The target is a STAS-like domain-containing protein from Gammaproteobacteria, and the sequence used here may be just one domain of it. The binding site is mostly helical, with a short stretch of loop, and mixes hydrophobic, polar and charged side chains.

Target sequence: MDNCLISLPNEFQTLATRKTGNSARQKLLEHLSHSNKVTLDFGDSTISPSFADELIGILAKDMGFDNFKQQVRMINVSASSQAIIKHVLTQRLYSHVA

The binder is a nanobody (VHH) that starts as: QVQLQESGGGLVQAGGSLRLSCTTSGLTSSIYVLSWFRQAPGEEREFVGAIRMSDGSTDYADSVKGRFTISRDNAKNTFYLQMNSLKTEDTAVYYCAALANVNNRYNRVRLYWGQGTQVTVSS

Backbone model:
């Protein structure tokens, strides 16, 4: 399987908590056991910064931003969610600039 | 060929301590994160904690924070989960998992799992 789809609003009760963001990240990581790419479908849903950081920010830092860009695709991301995701990525990728 | 092998599981009384080991082999590229997970009978696998190779930082699930500690052996490919103040609800099969890239031509990251080691905490 080269691609897996996770429909965030359909598979999680909320996109507003750090705990749920961690759960989503663990599901994505499990898919990386057998797939090279995972697609996250946001369904134009509202997300919180803490959810975005736990799912996206931490993941991108952990696997490296180049790998994250190649292996994680995001679709149906509202303009407000795009801004939140960019912010959490910036925080994680620049928080340890030494 | 990537292999992770957990050891150190067993039977322990509540309040006791146990140290698990995860030995990694066959990883020709860097490990990005070494994580511990656990799965109790009839439950979903849950995150326990992780150590990040980039800066040595650790992260723990709320249920184990303050009681469990992840460390590594700098001279060897071995990681540890020190479990203190064990509770009956800590009873589970414990797995280590490595987020790593073993294909050096393409940056292809995968999650690699060990076979698991049983920890049983009796009252």
């Amino acid at each position: 399987m080269d691609n897996c789809l996770i429909s965030l609003p359909n598979e999680f009760q909320t996109l507003a908590t750090r705990k749920t963001g961690n759960s989503a990240r663990q599901k994505l990581l499990e898919h990386l056991s057998h797939s090279n790419k995972v697609t996250l479908d946001f369904g134009d849903s509202t997300i919180s910064p803490s959810f975005a950081d736990e799912l996206i920010g931490i993941l991108a830092k952990d696997m490296g931003f180049d790998n994250f860009k190649q292996q994680v695709r995001m679709i149906n991301v509202s303009a407000s969610s795009q801004a939140i995701i960019k912010h959490v990525l910036t925080q994680r990728l620049y928080s340890h600039v030494a | 060929q990537v292999q992770l092998q957990e050891s150190g599981g067993g039977l322990v009384q509540a309040g006791g301590s146990l140290r698990l080991s995860c030995t990694t082999s066959g990883l020709t590229s860097s490990i990005y994160v070494l994580s511990w997970f656990r799965q109790a009978p009839g439950e979903e696998r849950e995150f326990v904690g992780a150590i990040r190779m980039s800066d040595g930082s650790t992260d723990y699930a709320d249920s184990v924070k303050g009681r469990f500690t992840i460390s590594r052996d700098n001279a060897k490919n071995t990681f540890y989960l020190q479990m203190n103040s064990l509770k009956t609800e800590d009873t589970a099969v414990y797995y280590c998992a490595a987020l790593a890239n073993v294909n050096n031509r393409y940056n292809r990251v995968r999650l690699y799992w060990g076979q698991g080691t049983q920890v049983t905490v009796s009252s």

Residues are numbered sequentially along each chain, without an antibody numbering scheme. Nothing here is measured: the structures are predictions, and every statement about binding is inferred from them.

In the starting model, the binder's CDR3 lies against target Leu29, Leu32, Asn36, Met63, Asn67 and Gln71. Val33 in CDR1 and Arg52 in CDR2 meet target Asp62, while framework residues touch target Gln26 and Ser33. Each mutant is built on the running best and compared with it. Substitutions are always in the binder.

## Mutant 1: position 106

Glutamine in place of Tyr106 is predicted to leave binding about the same. Neither side chain at this CDR3 position holds a steady contact with the target, which may explain the indifference. The starting design remains the running best.

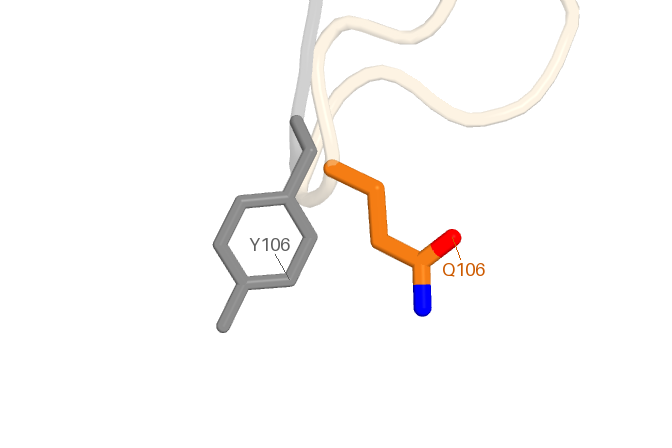
Glutamine in place of Tyr106, with no target residue near enough to draw; close-ups show old side chains in gray, new ones in orange and target residues in blue. Throughout, dashed lines are the polar contacts of just the one model drawn; only those that persist from model to model count as bonds in the text.

## Mutant 2: positions 109, 110 and 111

Aspartate in place of Val109, valine in place of Arg110 and histidine in place of Leu111 are predicted to impair binding severely. No reliable pose emerges. Val109 had rested against target Met63 and Asn67, Arg110 had hydrogen-bonded to target Asn36, and Leu111 had covered target Leu29. Polar groups plausibly suit the hydrophobic contacts poorly, and valine cannot supply a side-chain hydrogen bond.

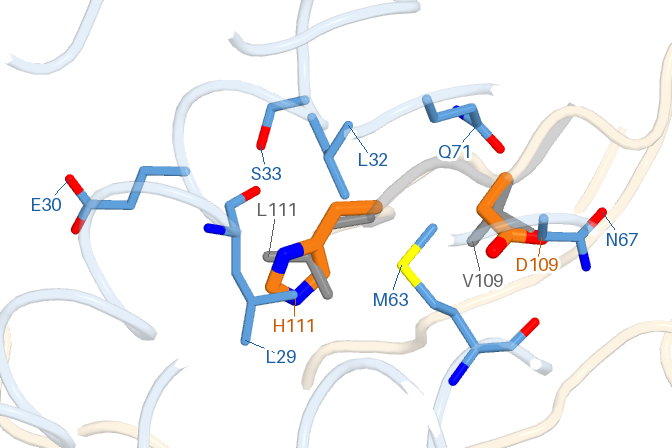
Aspartate 109 and histidine 111, overlaid on the earlier pose near target Leu29, Leu32, Met63 and Asn67.

## Mutant 3: position 108

With serine in place of Arg108, binding is predicted to improve. The arginine lay against target Asn36, whereas serine only grazes target Gln71. Elsewhere, binder Tyr32 gains contact with target Met63, and binder Asp59 no longer sits close to the like-charged target Glu54. A smaller side chain may let the nanobody settle more comfortably. This mutant becomes the running best.

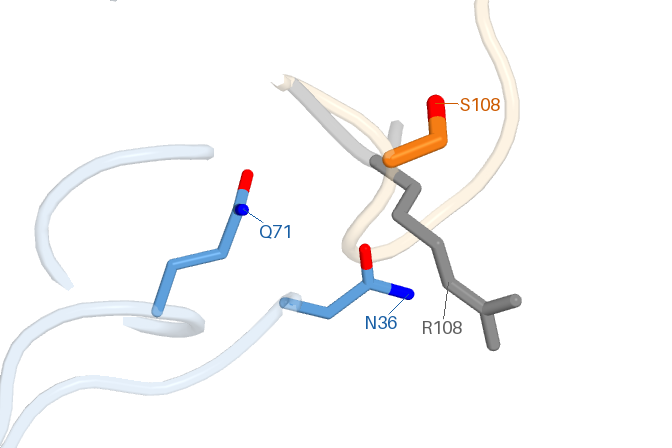
Serine in place of Arg108, with target Asn36 and Gln71.

## Mutant 4: positions 52, 99 and 101

Lysine in place of Arg52, proline in place of Leu99 and tyrosine in place of Asn101 are predicted to impair binding greatly, and the complex cannot be placed with confidence. Arg52 had formed a salt bridge with target Asp62, Leu99 had touched target Leu29, and Asn101 had only brushed target Asn67. Proline could distort CDR3, but no substitution can be singled out.

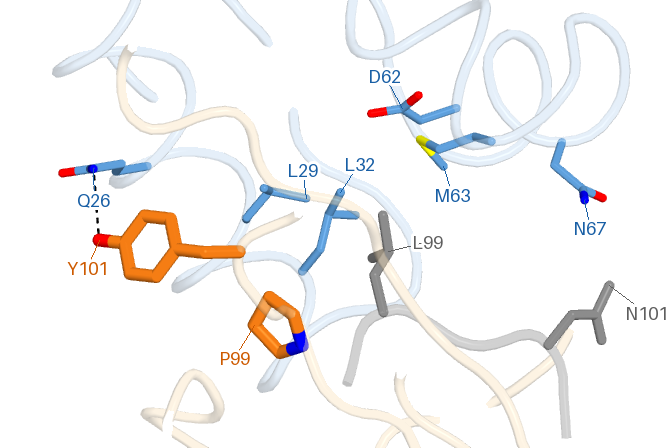
Proline 99 and tyrosine 101, with target Leu29, Asp62, Met63 and Asn67.

## Mutant 5: position 32

A large impairment of binding is predicted for lysine in place of Tyr32. The tyrosine lay against target Asp62 and Met63; the lysine finds no steady partner, and the nanobody adopts a different pose. An acidic neighbour on the target evidently does not guarantee that a new positive charge will pair with it.

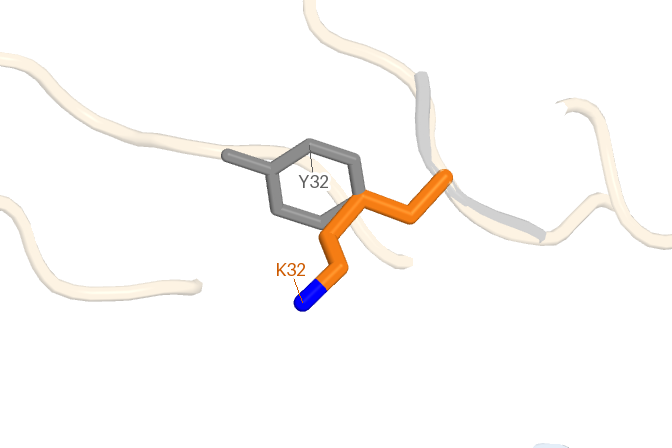
Lysine in place of Tyr32, with the old binder overlaid on the new pose and no target residue near enough to draw.

## Mutant 6: positions 28 and 106

Together, isoleucine in place of Thr28 and glutamine in place of Tyr106 are predicted to improve binding. Position 28, in CDR1, has no steady target contact before or after, and glutamine gives up the hydrogen bond and packing that Tyr106 now has with target Gln70. Binder Trp113 gains a hydrogen bond to target Ser33, but other packing is lost, so the contacts do not readily explain the result. Both substitutions join the running best.

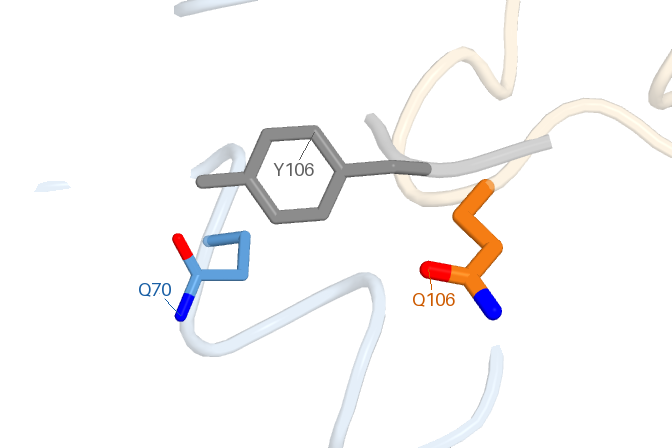
Glutamine in place of Tyr106, with target Gln70.

## Mutant 7: position 108

Glutamine in place of Ser108 is predicted to impair binding. It reaches target Asn36 and hydrogen-bonds to it, but the backbone hydrogen bond from this position to target Gln71 disappears, as does the salt bridge between binder Asp55 and target Lys61. As with arginine, a longer side chain here seems to cost more than it adds.

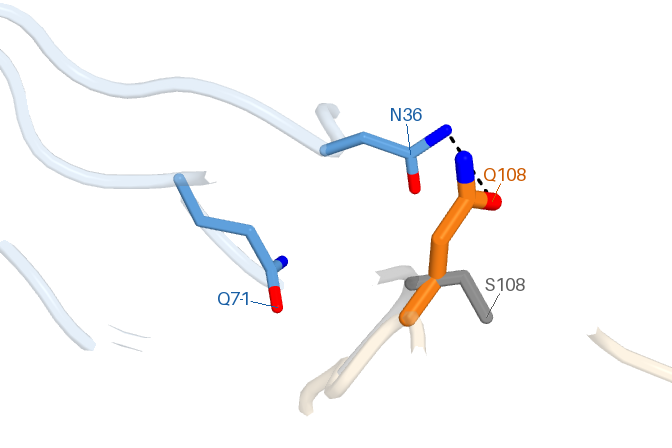
Glutamine in place of Ser108, with target Asn36 and Gln71.

## Mutant 8: positions 109 and 110

Binding is predicted to be sharply impaired by asparagine in place of Val109 with lysine in place of Arg110. The model yields no dependable pose. Asparagine puts a polar amide where valine met target Met63. Lysine keeps the charge but may not reproduce arginine's hydrogen bonds to target Asn36 and the Ser35 backbone.

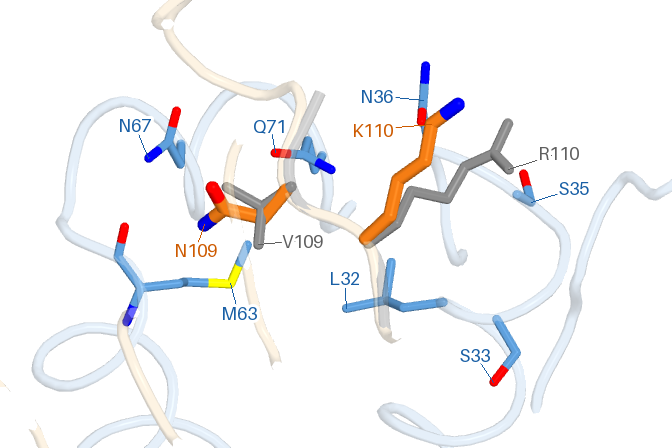
Asparagine 109 and lysine 110, overlaid on the earlier pose near target Ser35, Asn36, Met63 and Asn67.

## Mutant 9: positions 108, 109 and 110

Arginine in place of Ser108, leucine in place of Val109 and lysine in place of Arg110 are predicted to impair binding. The pose shifts: Leu109 lands on target Gln26 instead of Met63, Lys110 leaves the target loop for Asp62, and Arg108 pairs with that aspartate while approaching the like-charged target Arg25. The new salt bridge apparently does not repay the loss of the original CDR3 contacts.

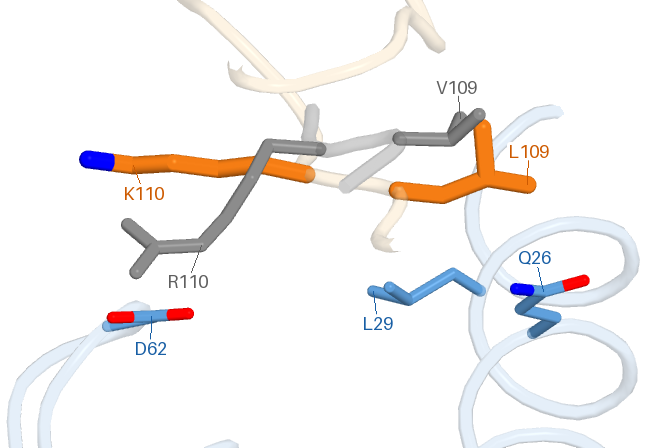
Leucine 109 and lysine 110 near target Gln26, Leu29 and Asp62, with the old binder overlaid on the new pose.

## Mutant 10: positions 32, 106 and 109

Combining lysine in place of Tyr32, tyrosine in place of Gln106 and asparagine in place of Val109 is predicted to impair binding heavily. No convincing pose remains. Tyr32 and Val109 had both contacted target Met63 and Asn67, while Gln106 had no steady partner. Lysine 32 was already unfavorable alone, so this says little about the other substitutions.

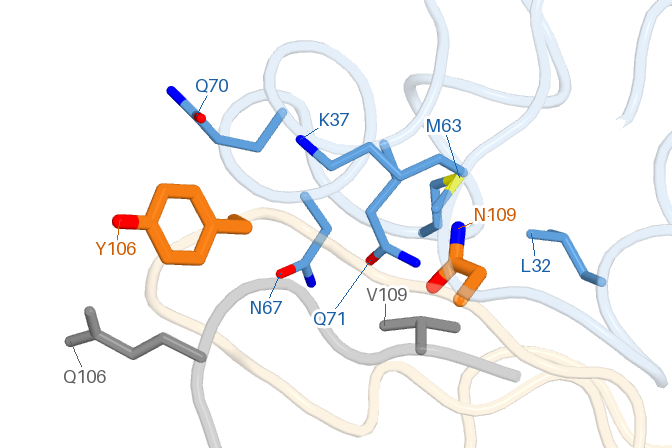
Asparagine 109 and tyrosine 106, overlaid on the earlier pose near target Met63, Asn67, Gln70 and Gln71.

## Mutant 11: positions 103 and 108

For proline in place of Asn103 with arginine in place of Ser108, the prediction is impaired binding. Position 103 makes no steady contact either way. Arginine spreads against target Asn36 and Gln71, but binder Arg110 loses its hold on target Ser35, and binder Tyr32 leaves target Asp62. This fits the earlier preference for serine, though the proline's share is unknown.

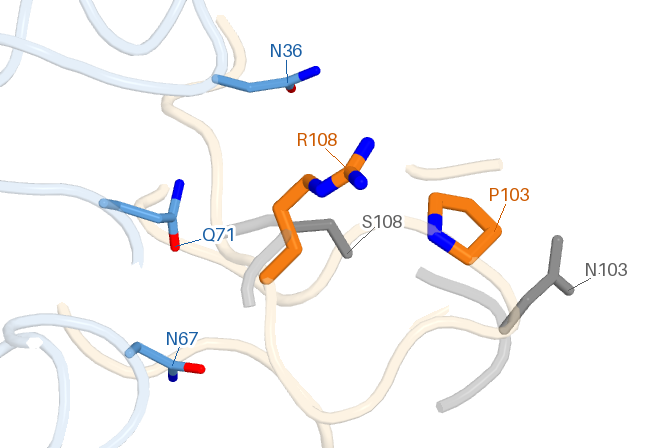
Arginine 108 and proline 103, with target Asn36, Asn67 and Gln71.

## Mutant 12: positions 32, 103 and 111

Asparagine in place of Tyr32, proline in place of Asn103 and phenylalanine in place of Leu111 are predicted to improve binding. Asn32 trades tyrosine's contacts for a hydrogen bond to the backbone of target Asp62. Phe111 keeps leucine's contacts with target Leu29 and Leu32, including the backbone hydrogen bond, and extends to target Ser33. Pro103 has no steady partner.

Binder Phe37 and Phe47 also come against target Gln26, and binder Asp59 hydrogen-bonds to target Asn22. The broad ring may cover the leucine patch better, but credit belongs to the combination, which becomes the running best.

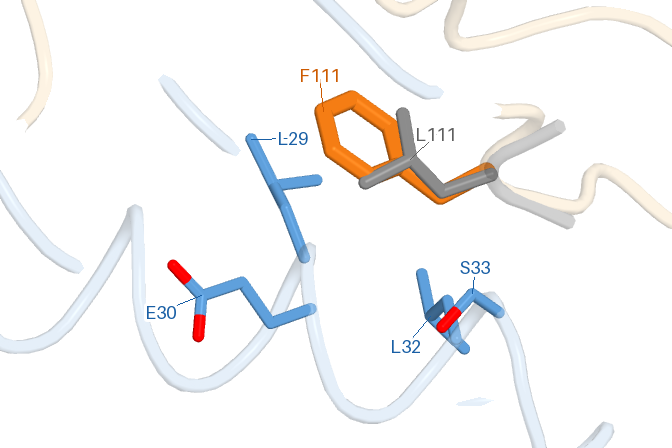
Phenylalanine in place of Leu111, with target Leu29, Glu30, Leu32 and Ser33.

## Mutant 13: positions 99 and 109

Arginine in place of Leu99 and isoleucine in place of Val109 are predicted to impair binding drastically, leaving the pose uncertain. Leu99 had nestled among target Leu29, Asp62 and Met63, with Val109 sharing the methionine. Arginine would bring a charge into this largely hydrophobic spot, and the larger isoleucine could crowd it.

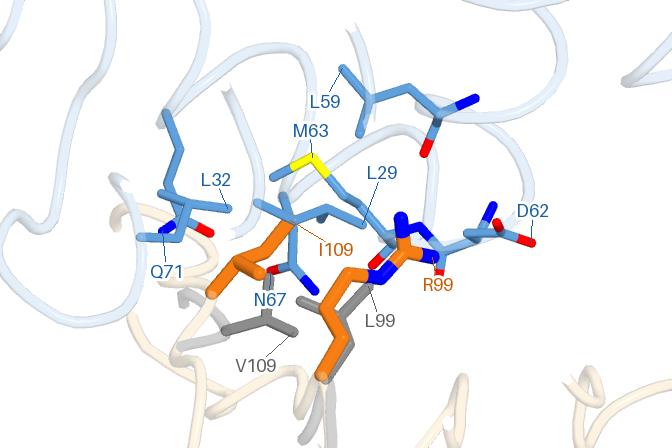
Isoleucine 109 and arginine 99, overlaid on the earlier pose near target Leu29, Asp62, Met63 and Asn67.

## Mutant 14: positions 55 and 111

With isoleucine in place of Asp55 and tyrosine in place of Phe111, binding is predicted to be greatly impaired. Isoleucine cannot keep the CDR2 salt bridge to target Lys61. Tyrosine retains target Leu29 and Leu32 but loses Ser33, and binder Asp59 parts from target Asn22 and Arg25. The loss of charge pairs is a plausible cause, although the added hydroxyl may also matter.

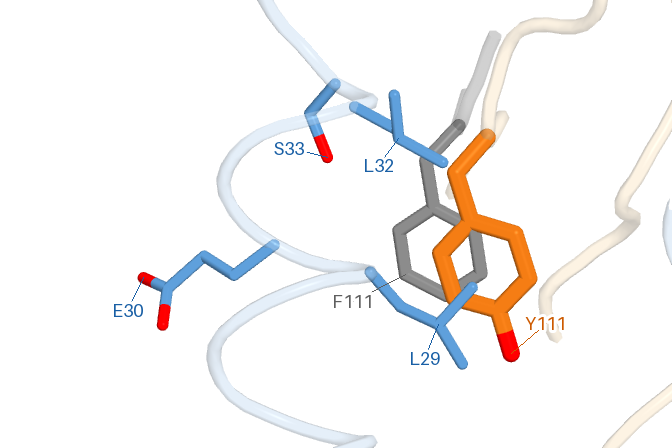
Tyrosine in place of Phe111, with target Leu29, Glu30, Leu32 and Ser33.

## Mutant 15: position 52

Tyrosine in place of Arg52 is predicted to impair binding severely, with no trustworthy pose. Arginine both leaned on target Asp62 and paired with its charge, which a neutral ring cannot do. That pairing appears to outweigh any repulsion from nearby target Arg25.

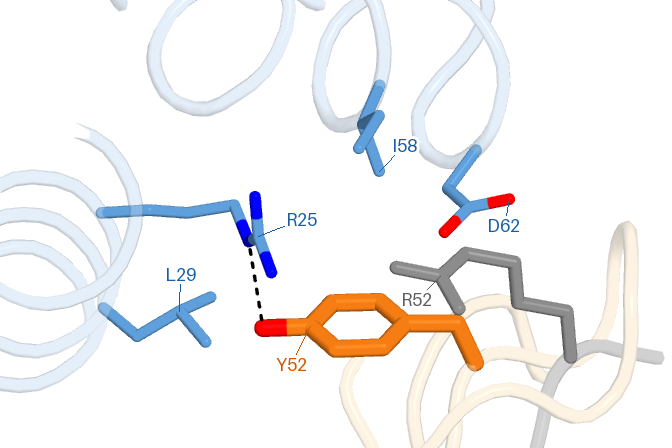
Tyrosine in place of Arg52, with target Arg25, Leu29, Ile58 and Asp62.

## Mutant 16: positions 32 and 99

Serine in place of Asn32 plus isoleucine in place of Leu99 is predicted to impair binding by a wide margin. The binder's placement becomes unreliable. Serine may be too short to reach the backbone of target Asp62, and isoleucine, which branches nearer the backbone than leucine, may fit poorly between target Leu29 and Met63.

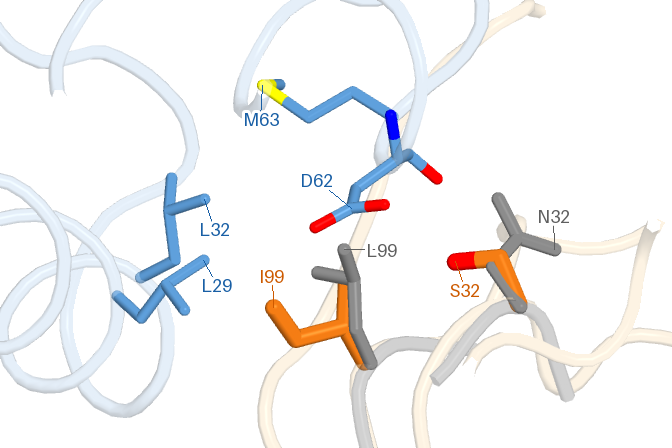
Isoleucine 99 and serine 32, overlaid on the earlier pose near target Leu29, Leu32, Asp62 and Met63.

## Mutant 17: position 33

Lysine in place of Val33 is predicted to impair binding profoundly, and no clear pose is found. Valine sat against target Asp62. Although lysine offers the opposite charge, it probably lacks room, and binder Arg52 already pairs with that aspartate.

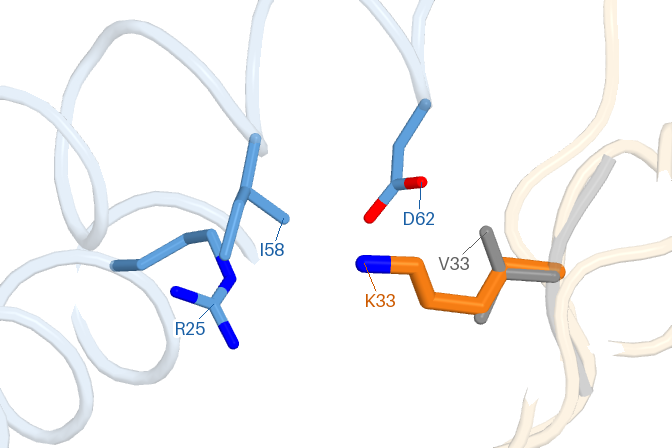
Lysine in place of Val33, overlaid on the earlier pose near target Arg25, Ile58 and Asp62.

## Mutant 18: positions 52, 101 and 111

Proline in place of Arg52, threonine in place of Asn101 and leucine in place of Phe111 are predicted to impair binding greatly. Proline scarcely reaches target Asp62 and loses the salt bridge. Thr101 drops a faint contact with target Asn67, Leu111 loses side-chain packing against target Leu32, and binder Val109 leaves target Met63. Given mutant 15, losing Arg52 is a likely contributor.

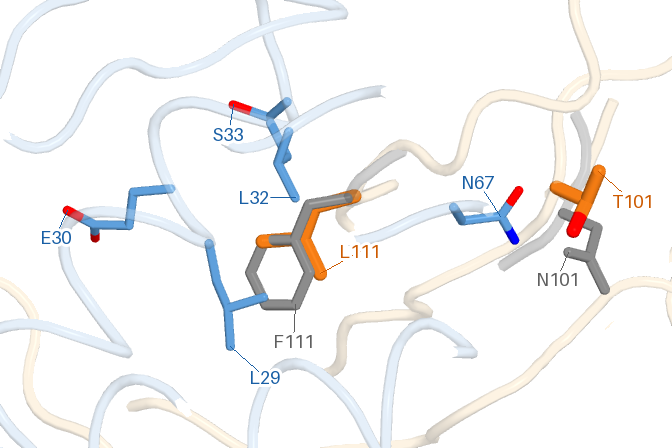
Leucine 111 and threonine 101, with target Leu29, Leu32, Ser33 and Asn67.

## Mutant 19: positions 52, 59 and 109

A steep impairment of binding is predicted for lysine in place of Arg52, leucine in place of Asp59 and tyrosine in place of Val109. The pose is unresolved. Leucine cannot replace aspartate's hydrogen bond to target Asn22 or its salt bridge with target Arg25. Tyrosine may be too bulky beside target Met63, and lysine may not match arginine's fit at target Asp62.

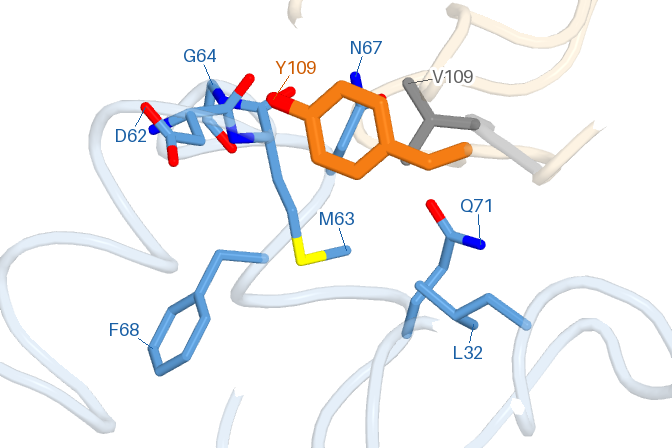
Tyrosine in place of Val109, overlaid on the earlier pose near target Met63, Asn67, Phe68 and Gln71.

## The resulting design

Mutant 12 is the best design overall. It carries Ile28, Asn32, Pro103, Gln106, Ser108 and Phe111, and is predicted to bind far better than the start, with a confidently modelled interface.

Final sequence: QVQLQESGGGLVQAGGSLRLSCTTSGLISSINVLSWFRQAPGEEREFVGAIRMSDGSTDYADSVKGRFTISRDNAKNTFYLQMNSLKTEDTAVYYCAALANVPNRQNSVRFYWGQGTQVTVSS

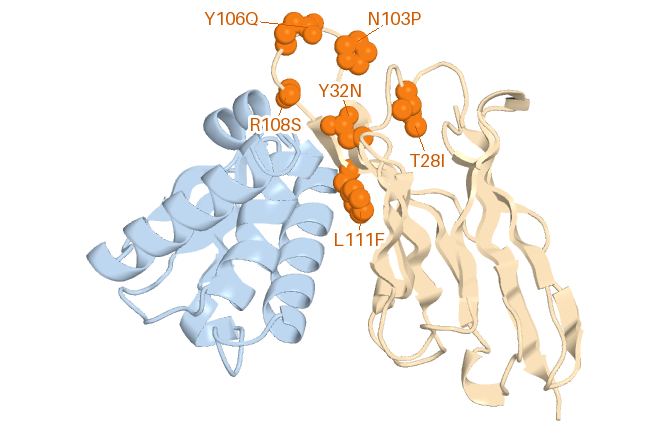
The final complex, with the target pale blue, the binder pale orange and side chains that differ from the start as orange spheres.

## What the target wants

The predictions favor hydrophobic CDR3 side chains over target Leu29, Leu32 and Met63: leucine at 99, valine at 109 and phenylalanine at 111, where leucine is also workable. Backbone hydrogen bonds from 109 to target Gln71 and from 111 to target Leu32 accompany this packing, while Arg110 engages the target's Ser35 and Asn36 loop. Every mutant altering 99, 109 or 110 fares worse, though always with other substitutions present.

Around target Asp62, the models favor arginine at binder position 52, compact valine at 33 and a neutral residue such as asparagine at 32. Binder Asp55 and Asp59 complement target Lys61 and Arg25, and the framework's Phe37 and Phe47 rest against target Gln26. Position 108 does best with small serine.

The clearest things to avoid, each predicted to impair binding on its own, are lysine at 32 or 33, tyrosine at 52, and long side chains at 108.